The target is a ribonuclease P protein component from an Actinomycetota bacterium: MIGRLQRRSDFTRLTEEGTYVRFGGLWCRMIADSHLEQPQVGYAIGRSFGGAVQRNRMRRRLRVLLHTHADQLRPGLYLVGAQTSLLTASPADLGRAVDGLLHGITKHYE

The starting binder is a nanobody: QVQLVESGGGLVQAGGSLRLSCAASGIIDNIDFMGWYRQAPGKERELVAGIFFDDGEKYYADSVKGRFTISRDNAKNTVYLQMNSLKPEDTAVYYCAAEYIDDAEVEYWGQGTQVTVSS

Backbone model:
């Protein structure tokens, strides 16, 4: 149960106030917010990552992996990005990177 | 653009099995991903399983891993969800979704098929 981060003000708030977590070439800026009904996730995969097809595939794979673990995310704002080193990552390596990122995220809830 | 028709839902006893089908028609050439989502009464829609068309990689929600298997029929543009060891908490409307490689963040949805698991 993951929504999409869409408001420009929410991106700005994440950049200025968000907690930073990183693992395995992935990073996340996050703000927990119990007034939200669900996690709202955005993906920062810019032109430096690769061509349009490569960016769309990375965004999609990250979204799918996070959605399969949606129960681990509390309501809040999340911006997730990837370093270019992940362009050639195997599916297993990407899965491990997401697992590690989620572990880091969930540690901040406590 | 793409049209998706789900079938195979129904009523089944706990511990039983069902096989869902999703037939894709219309503009199907650049589909990159198809997945199954479910929505229980009073809950948000959640991803259950997905398959990427470029490398065939499959992903499963933690709650169904080991019980559900997604597969694709290369010849028929049809994706299946084999659901085994069904539990009452698997009761939901199951939706098929498709995404094109060049349409970032746009999902196309079927109309859904009901799965009801009785104890």
């Amino acid at each position: 149960m993951i929504g999409r981060l869409q408001r420009r003000s929410d991106f700005t708030r994440l950049t200025e106030e968000g907690t930073y977590v990183r693992f395995g070439g992935l990073w996340c800026r996050m703000i927990a917010d119990s007034h939200l009904e669900q996690p709202q996730v955005g993906y920062a995969i810019g032109r430096s990552f690769g061509g349009a097809v490569q960016r769309n595939r990375m965004r999609r794979r990250l979204r799918v992996l996070l959605h399969t673990h949606a129960d681990q995310l509390r309501p809040g704002l999340y911006l997730v990005g990837a370093q270019t080193s992940l362009l050639t990552a195997s599916p297993a390596d990407l899965g491990r990177a997401v697992d590690g990122l989620l572990h880091g995220i969930t540690k901040h809830y406590e | 653009q793409v049209q998706l028709v789900e079938s195979g839902g129904g009523l089944v006893q706990a511990g039983g099995s069902l096989r869902l089908s999703c037939a894709a028609s219309g503009i199907i050439d650049n589909i990159d991903f198809m997945g199954w989502y479910r929505q229980a009464p009073g809950k948000e829609r959640e991803l259950v399983a997905g398959i990427f068309f470029d490398d065939g990689e499959k992903y499963y929600a933690d709650s169904v891993k080991g019980r559900f298997t997604i597969s694709r029929d290369n010849a028929k543009n049809t994706v299946y969800l084999q659901m085994n060891s069904l539990k009452p908490e698997d009761t939901a409307v199951y939706y098929c979704a498709a995404e094109y490689i060049d349409d970032a963040e746009v999902e196309y949805w079927g109309q859904g098929t009901q799965v009801t698991v009785s104890s």

The site is mostly helical and rich in positive charge. The target's R57, R60, R61 and R63 sit beside its hydrophobic V64 and L65, and the nanobody meets them with its three CDR loops and some framework residues. Numbering is sequential along each chain, not by an antibody scheme. Every structure and every effect on binding here comes from computation, not experiment.

## Candidate 1: D32E

The binder's D32, in CDR1, rests against the target's R60 and forms a salt bridge with it. With D32E, the binder is predicted to bind about as well as before. Glutamate keeps both contacts, suggesting there is room for a longer acid. The starting design stays.

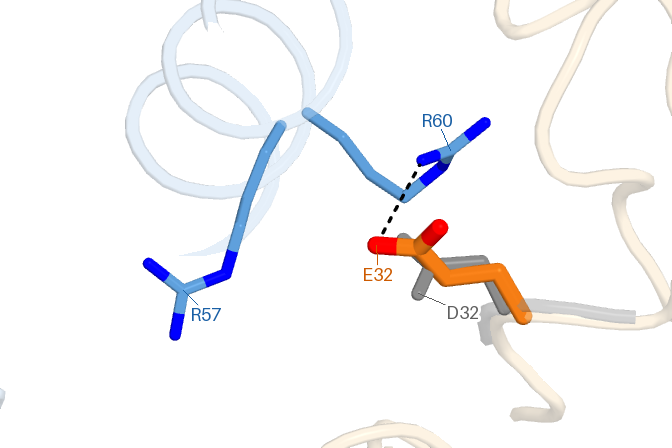
D32E near the target's R57 and R60, with the old side chain gray, the new one orange and target residues blue. In every panel, a dashed line is a polar contact in that particular model; the text goes by what most predictions agree on, which may be fewer bonds.

## Candidate 2: D55E

In CDR2, D55 forms a salt bridge with the target's R61. Applied to the starting design, D55E favors predicted binding. E55 only grazes the target's P91, while the binder's E57 takes over the bridge and its E107 loses one to the target's R4. The benefit may come from this rearranged pairing. D55E is carried forward.

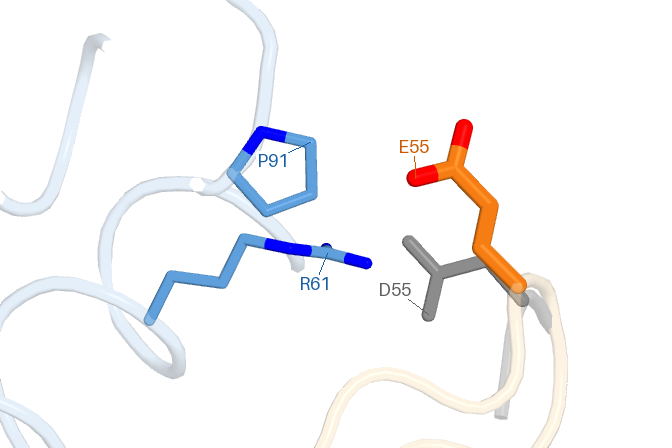
D55E beside the target's R61 and P91.

## Candidate 3: F52T

F52, also in CDR2, lies against the target's R60, R61 and V64. The F52T variant's computed affinity falls far below that of the best design so far. No reliable pose emerges. Small, polar threonine probably cannot cover the valine and arginine stems as the ring does.

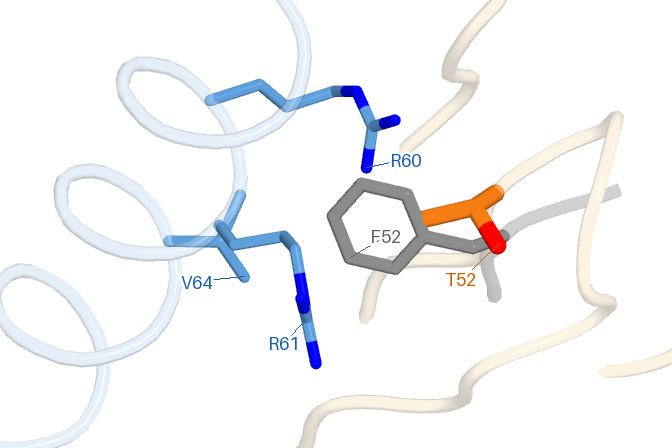
F52T with the target's R60, R61 and V64.

## Candidate 4: A104V

In CDR3, A104 touches the target's N56. With A104V, predicted binding ends up about the same. V104 trades that contact for a backbone hydrogen bond to the target's R63, and the binder's D103 gains one to the target's R60. These bonds bring no clear advantage, and alanine stays.

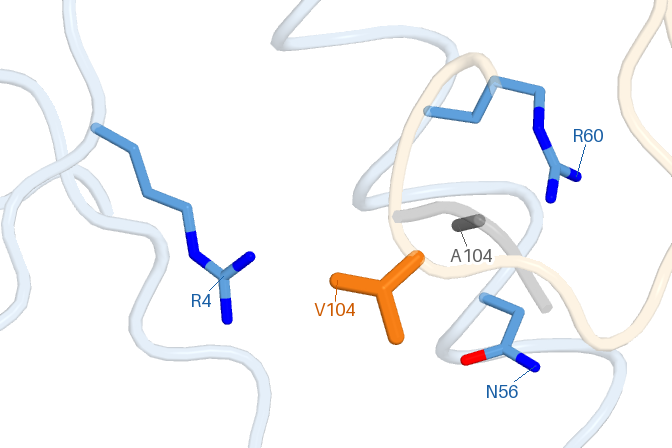
A104V among the target's R4, N56 and R60.

## Candidate 5: F52L

F52L puts leucine in place of the ring that contacts the target's R60, R61 and V64. Applied to the best design so far, it strongly disfavors modelled binding. The binder cannot be placed with confidence. Leucine is hydrophobic too, so the position seems to need the ring's size or flat shape.

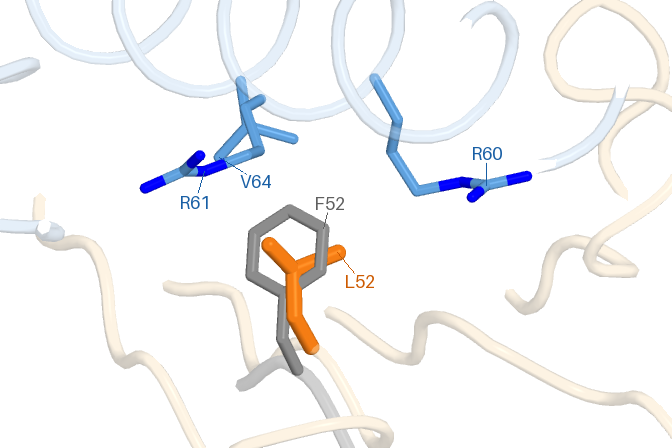
F52L beside the target's R60, R61 and V64.

## Candidate 6: Y100D

Y100, in CDR3, hydrogen-bonds through its backbone to the target's R60. In silico, the Y100D variant's affinity declines sharply. There is no dependable pose, and a backbone contact alone does not explain the loss. The tyrosine may help hold the loop in shape.

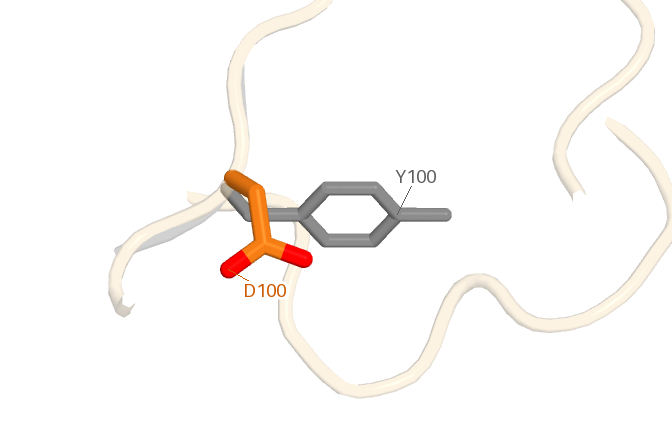
Y100D laid onto the earlier design's pose, with no target residue close enough to draw.

## Candidate 7: F52V

F52V sets a short, branched side chain where phenylalanine meets the target's R60, R61 and V64. The binder ends up binding far worse in the prediction. Its placement is uncertain, but valine, like threonine and leucine, probably lacks the broad face this patch suits.

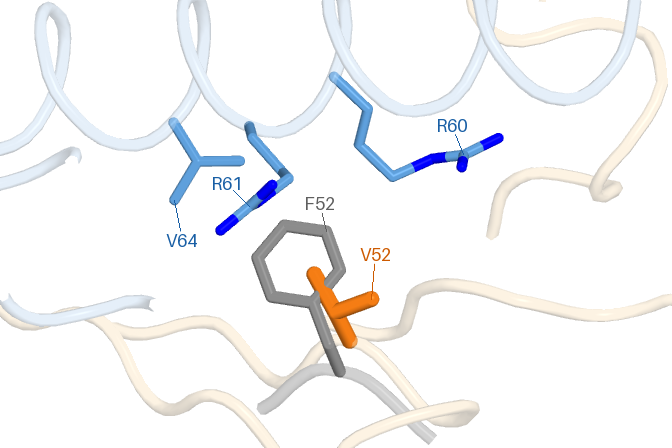
F52V near the target's R60, R61 and V64.

## Candidate 8: D32R

In the best design so far, D32 forms salt bridges with the target's R57 and R60. Reversing its charge with D32R heavily disfavors predicted binding. The modelling yields no trustworthy complex, most likely because the new arginine repels the two it faces.

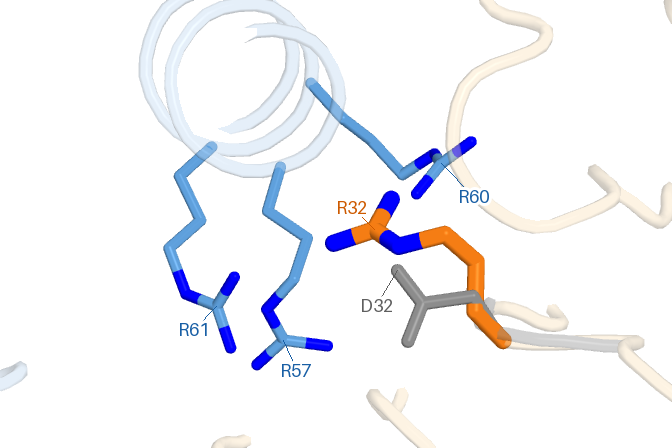
D32R laid onto the earlier design's pose, with the target's R57, R60 and R61.

## Candidate 9: I101P

I101, in CDR3, leans on the target's V53. The I101P variant's computed affinity drops steeply, and no convincing pose is found. Proline restricts the backbone and removes its amide hydrogen, either of which could disturb the loop's fit.

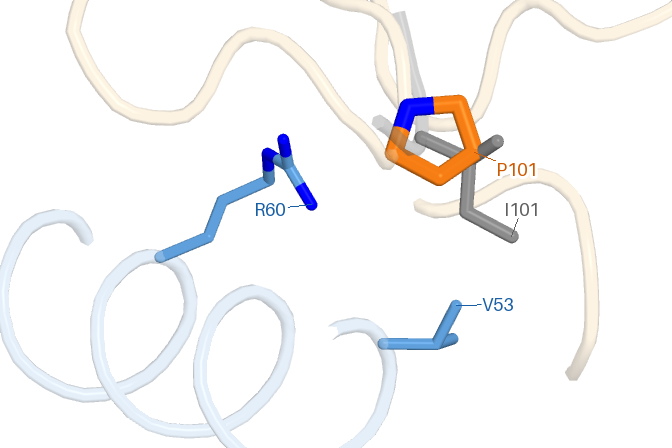
I101P with the target's V53 and R60.

## Candidate 10: F33Y

F33, in CDR1, sits against the target's R60 and V64. With F33Y, which adds a hydroxyl to the ring, the binder is expected to bind better. Tyrosine keeps both contacts, while the binder's E105 stops packing against the target's R4. The contacts do not explain the gain. F33Y joins D55E.

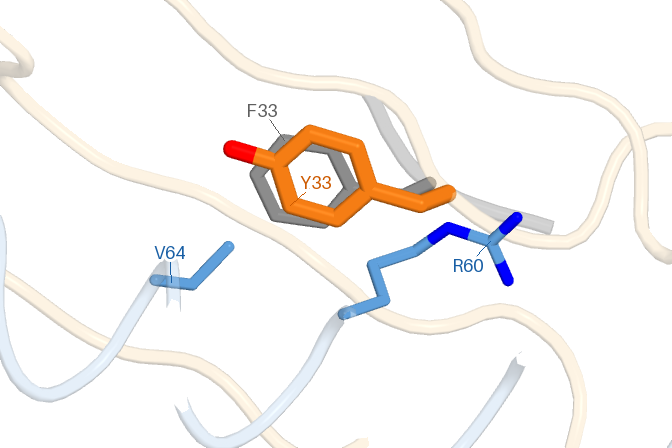
F33Y against the target's R60 and V64.

## Candidate 11: I101K and D102T

The binder's I101 now touches the target's V53 and R57 and makes a backbone hydrogen bond to the target's N56, which neighboring D102 only brushes. Applied together, I101K and D102T favor predicted binding.

K101 loses the packing but keeps the hydrogen bond, and T102 adds its own backbone bond to the same asparagine. The binder's E57 also gains a salt bridge to the target's R57. A better-seated loop is plausible, though neither substitution can be credited alone. Both are carried forward.

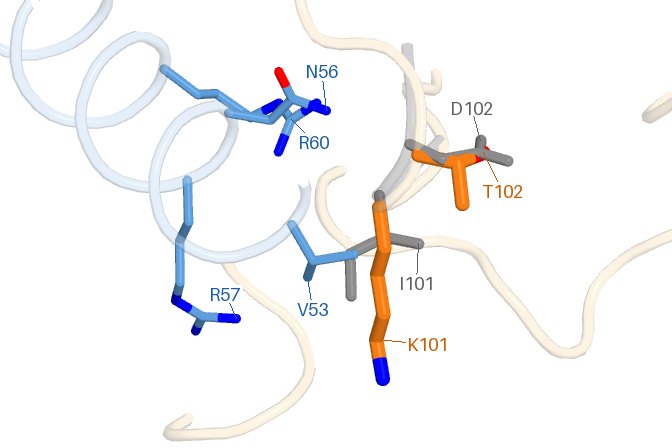
I101K and D102T with the target's V53, N56, R57 and R60.

## Candidate 12: Y59R

Y59, in CDR2, covers the target's V64 and L65. In silico, the Y59R variant's affinity is on par with the best design so far. Arginine keeps those contacts, reaches the target's P91 and hydrogen-bonds to its backbone, but the binder's E57 loses its bridge to the target's R57. The changes may cancel, and tyrosine stays.

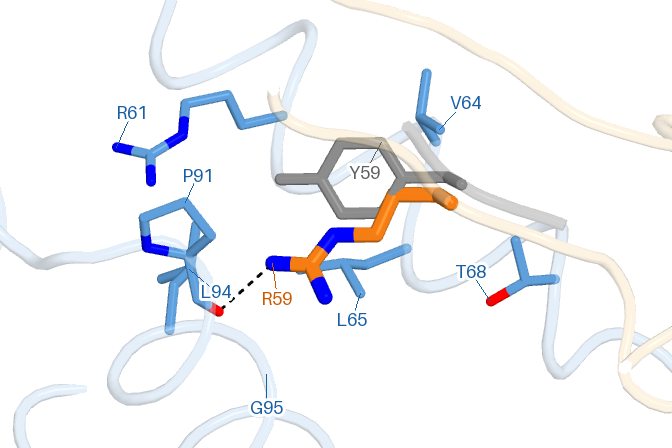
Y59R among the target's R61, V64, L65, T68, P91, L94 and G95.

## Candidate 13: E99D

E99, in CDR3, forms salt bridges with the target's R60 and R63 and lies along the former. With E99D, predicted binding ends up worse. Aspartate retains these contacts, but the binder's A104 no longer rests on the target's N56. Perhaps the loop must shift for the shorter acid to reach.

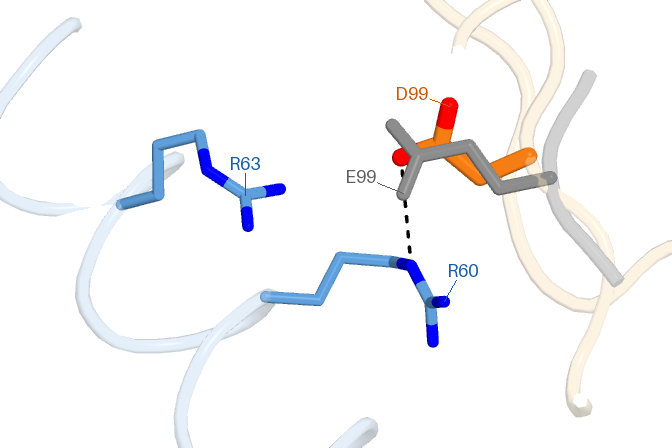
E99D beside the target's R60 and R63.

## Candidate 14: D32F

D32F swaps the acid that pairs with the target's R57 and R60 for an uncharged ring. Applied to the best design so far, it strongly disfavors computed binding. F32 makes only glancing contact with the target's R60, and the binder's T102 loses its hydrogen bond. New salt bridges from the binder's E55 and E105 apparently cannot replace those of D32.

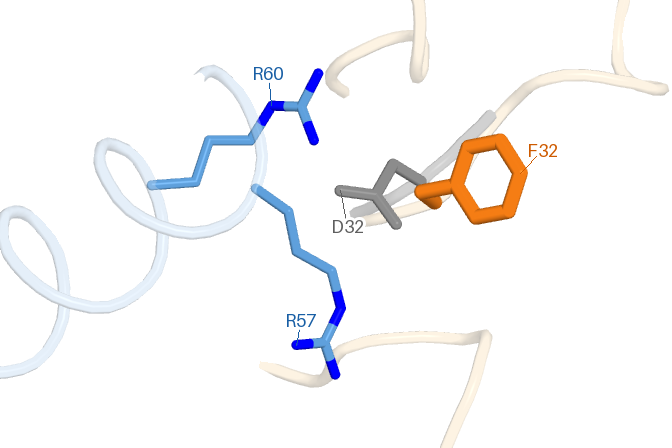
D32F near the target's R57 and R60.

## Candidate 15: E55I and K101D

The binder's E55 skims the target's R57, while the backbone of K101 bonds to the target's N56. With E55I and K101D together, modelled affinity declines.

I55 settles against the target's P91, and D101 keeps the backbone bond. Elsewhere, the binder's D32 and A104 lose packing contacts, and its E57 loses the bridge to the target's R57. These losses may explain the result, but the two substitutions' effects cannot be separated. Neither is kept.

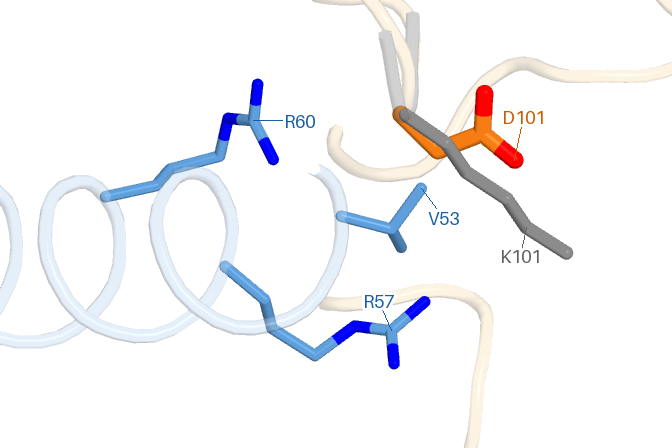
K101D with the target's V53, R57 and R60.

## Candidate 16: E99Q

E99Q keeps the length but removes the charge of the side chain that bridges the target's R60 and R63. The binder is predicted to end up binding far worse. Q99 still touches the target's R60 but forms neither salt bridge, and the binder's D32 loses its bridge to the target's R57. The binder's E55 and E105 gain bridges, so where a charge pair sits seems to matter more than simply having one.

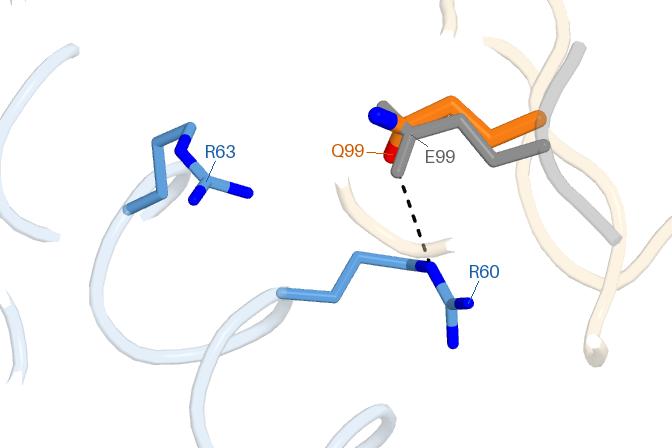
E99Q beside the target's R60 and R63.

## What this target wants

The best design overall is candidate 11, which carries F33Y, D55E, I101K and D102T and is predicted to bind far better than the start, with a confidently modelled interface: QVQLVESGGGLVQAGGSLRLSCAASGIIDNIDYMGWYRQAPGKERELVAGIFFDEGEKYYADSVKGRFTISRDNAKNTVYLQMNSLKPEDTAVYYCAAEYKTDAEVEYWGQGTQVTVSS

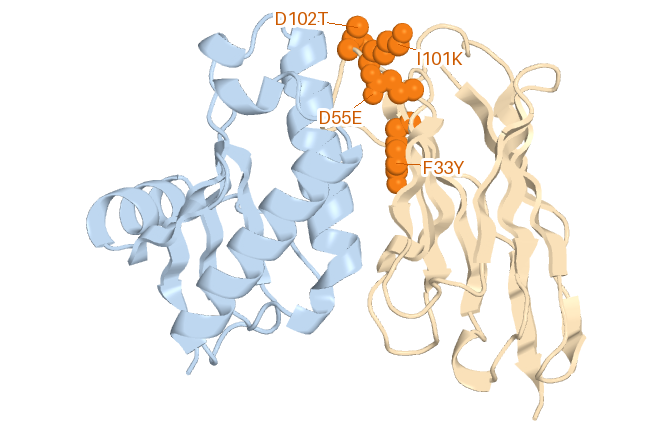
The final complex, with the target pale blue, the binder pale orange and the side chains that differ from the start as orange spheres.

The predictions favor well-placed acids facing the target's arginines. Binder position 32 pairs with the target's R57 and R60 in the final design, and aspartate and glutamate fare alike there in the starting one. Position 99 pairs with the target's R60 and R63 and prefers glutamate. The binder's D54 and E57 extend this network.

They also favor aromatic rings over the target's V64 and the adjacent arginine stems: phenylalanine at binder position 52 and tyrosine at 33. Position 59 is more forgiving, accepting tyrosine or arginine. From 100 to 105, CDR3 engages the target largely through its backbone, so side chains there may matter mainly for loop shape. The favored combination is Y100, K101 and T102, and position 104 tolerates alanine or valine.

The changes the predictions argue against are a smaller, nonaromatic residue at 52, a positive or bulky hydrophobic one at 32, a shorter or neutral one at 99, and proline at 101. Even on this positive surface, extra negative charge is no general recipe, as Y100D shows. An acid appears to help where it can reach an arginine without disturbing the loop that carries it.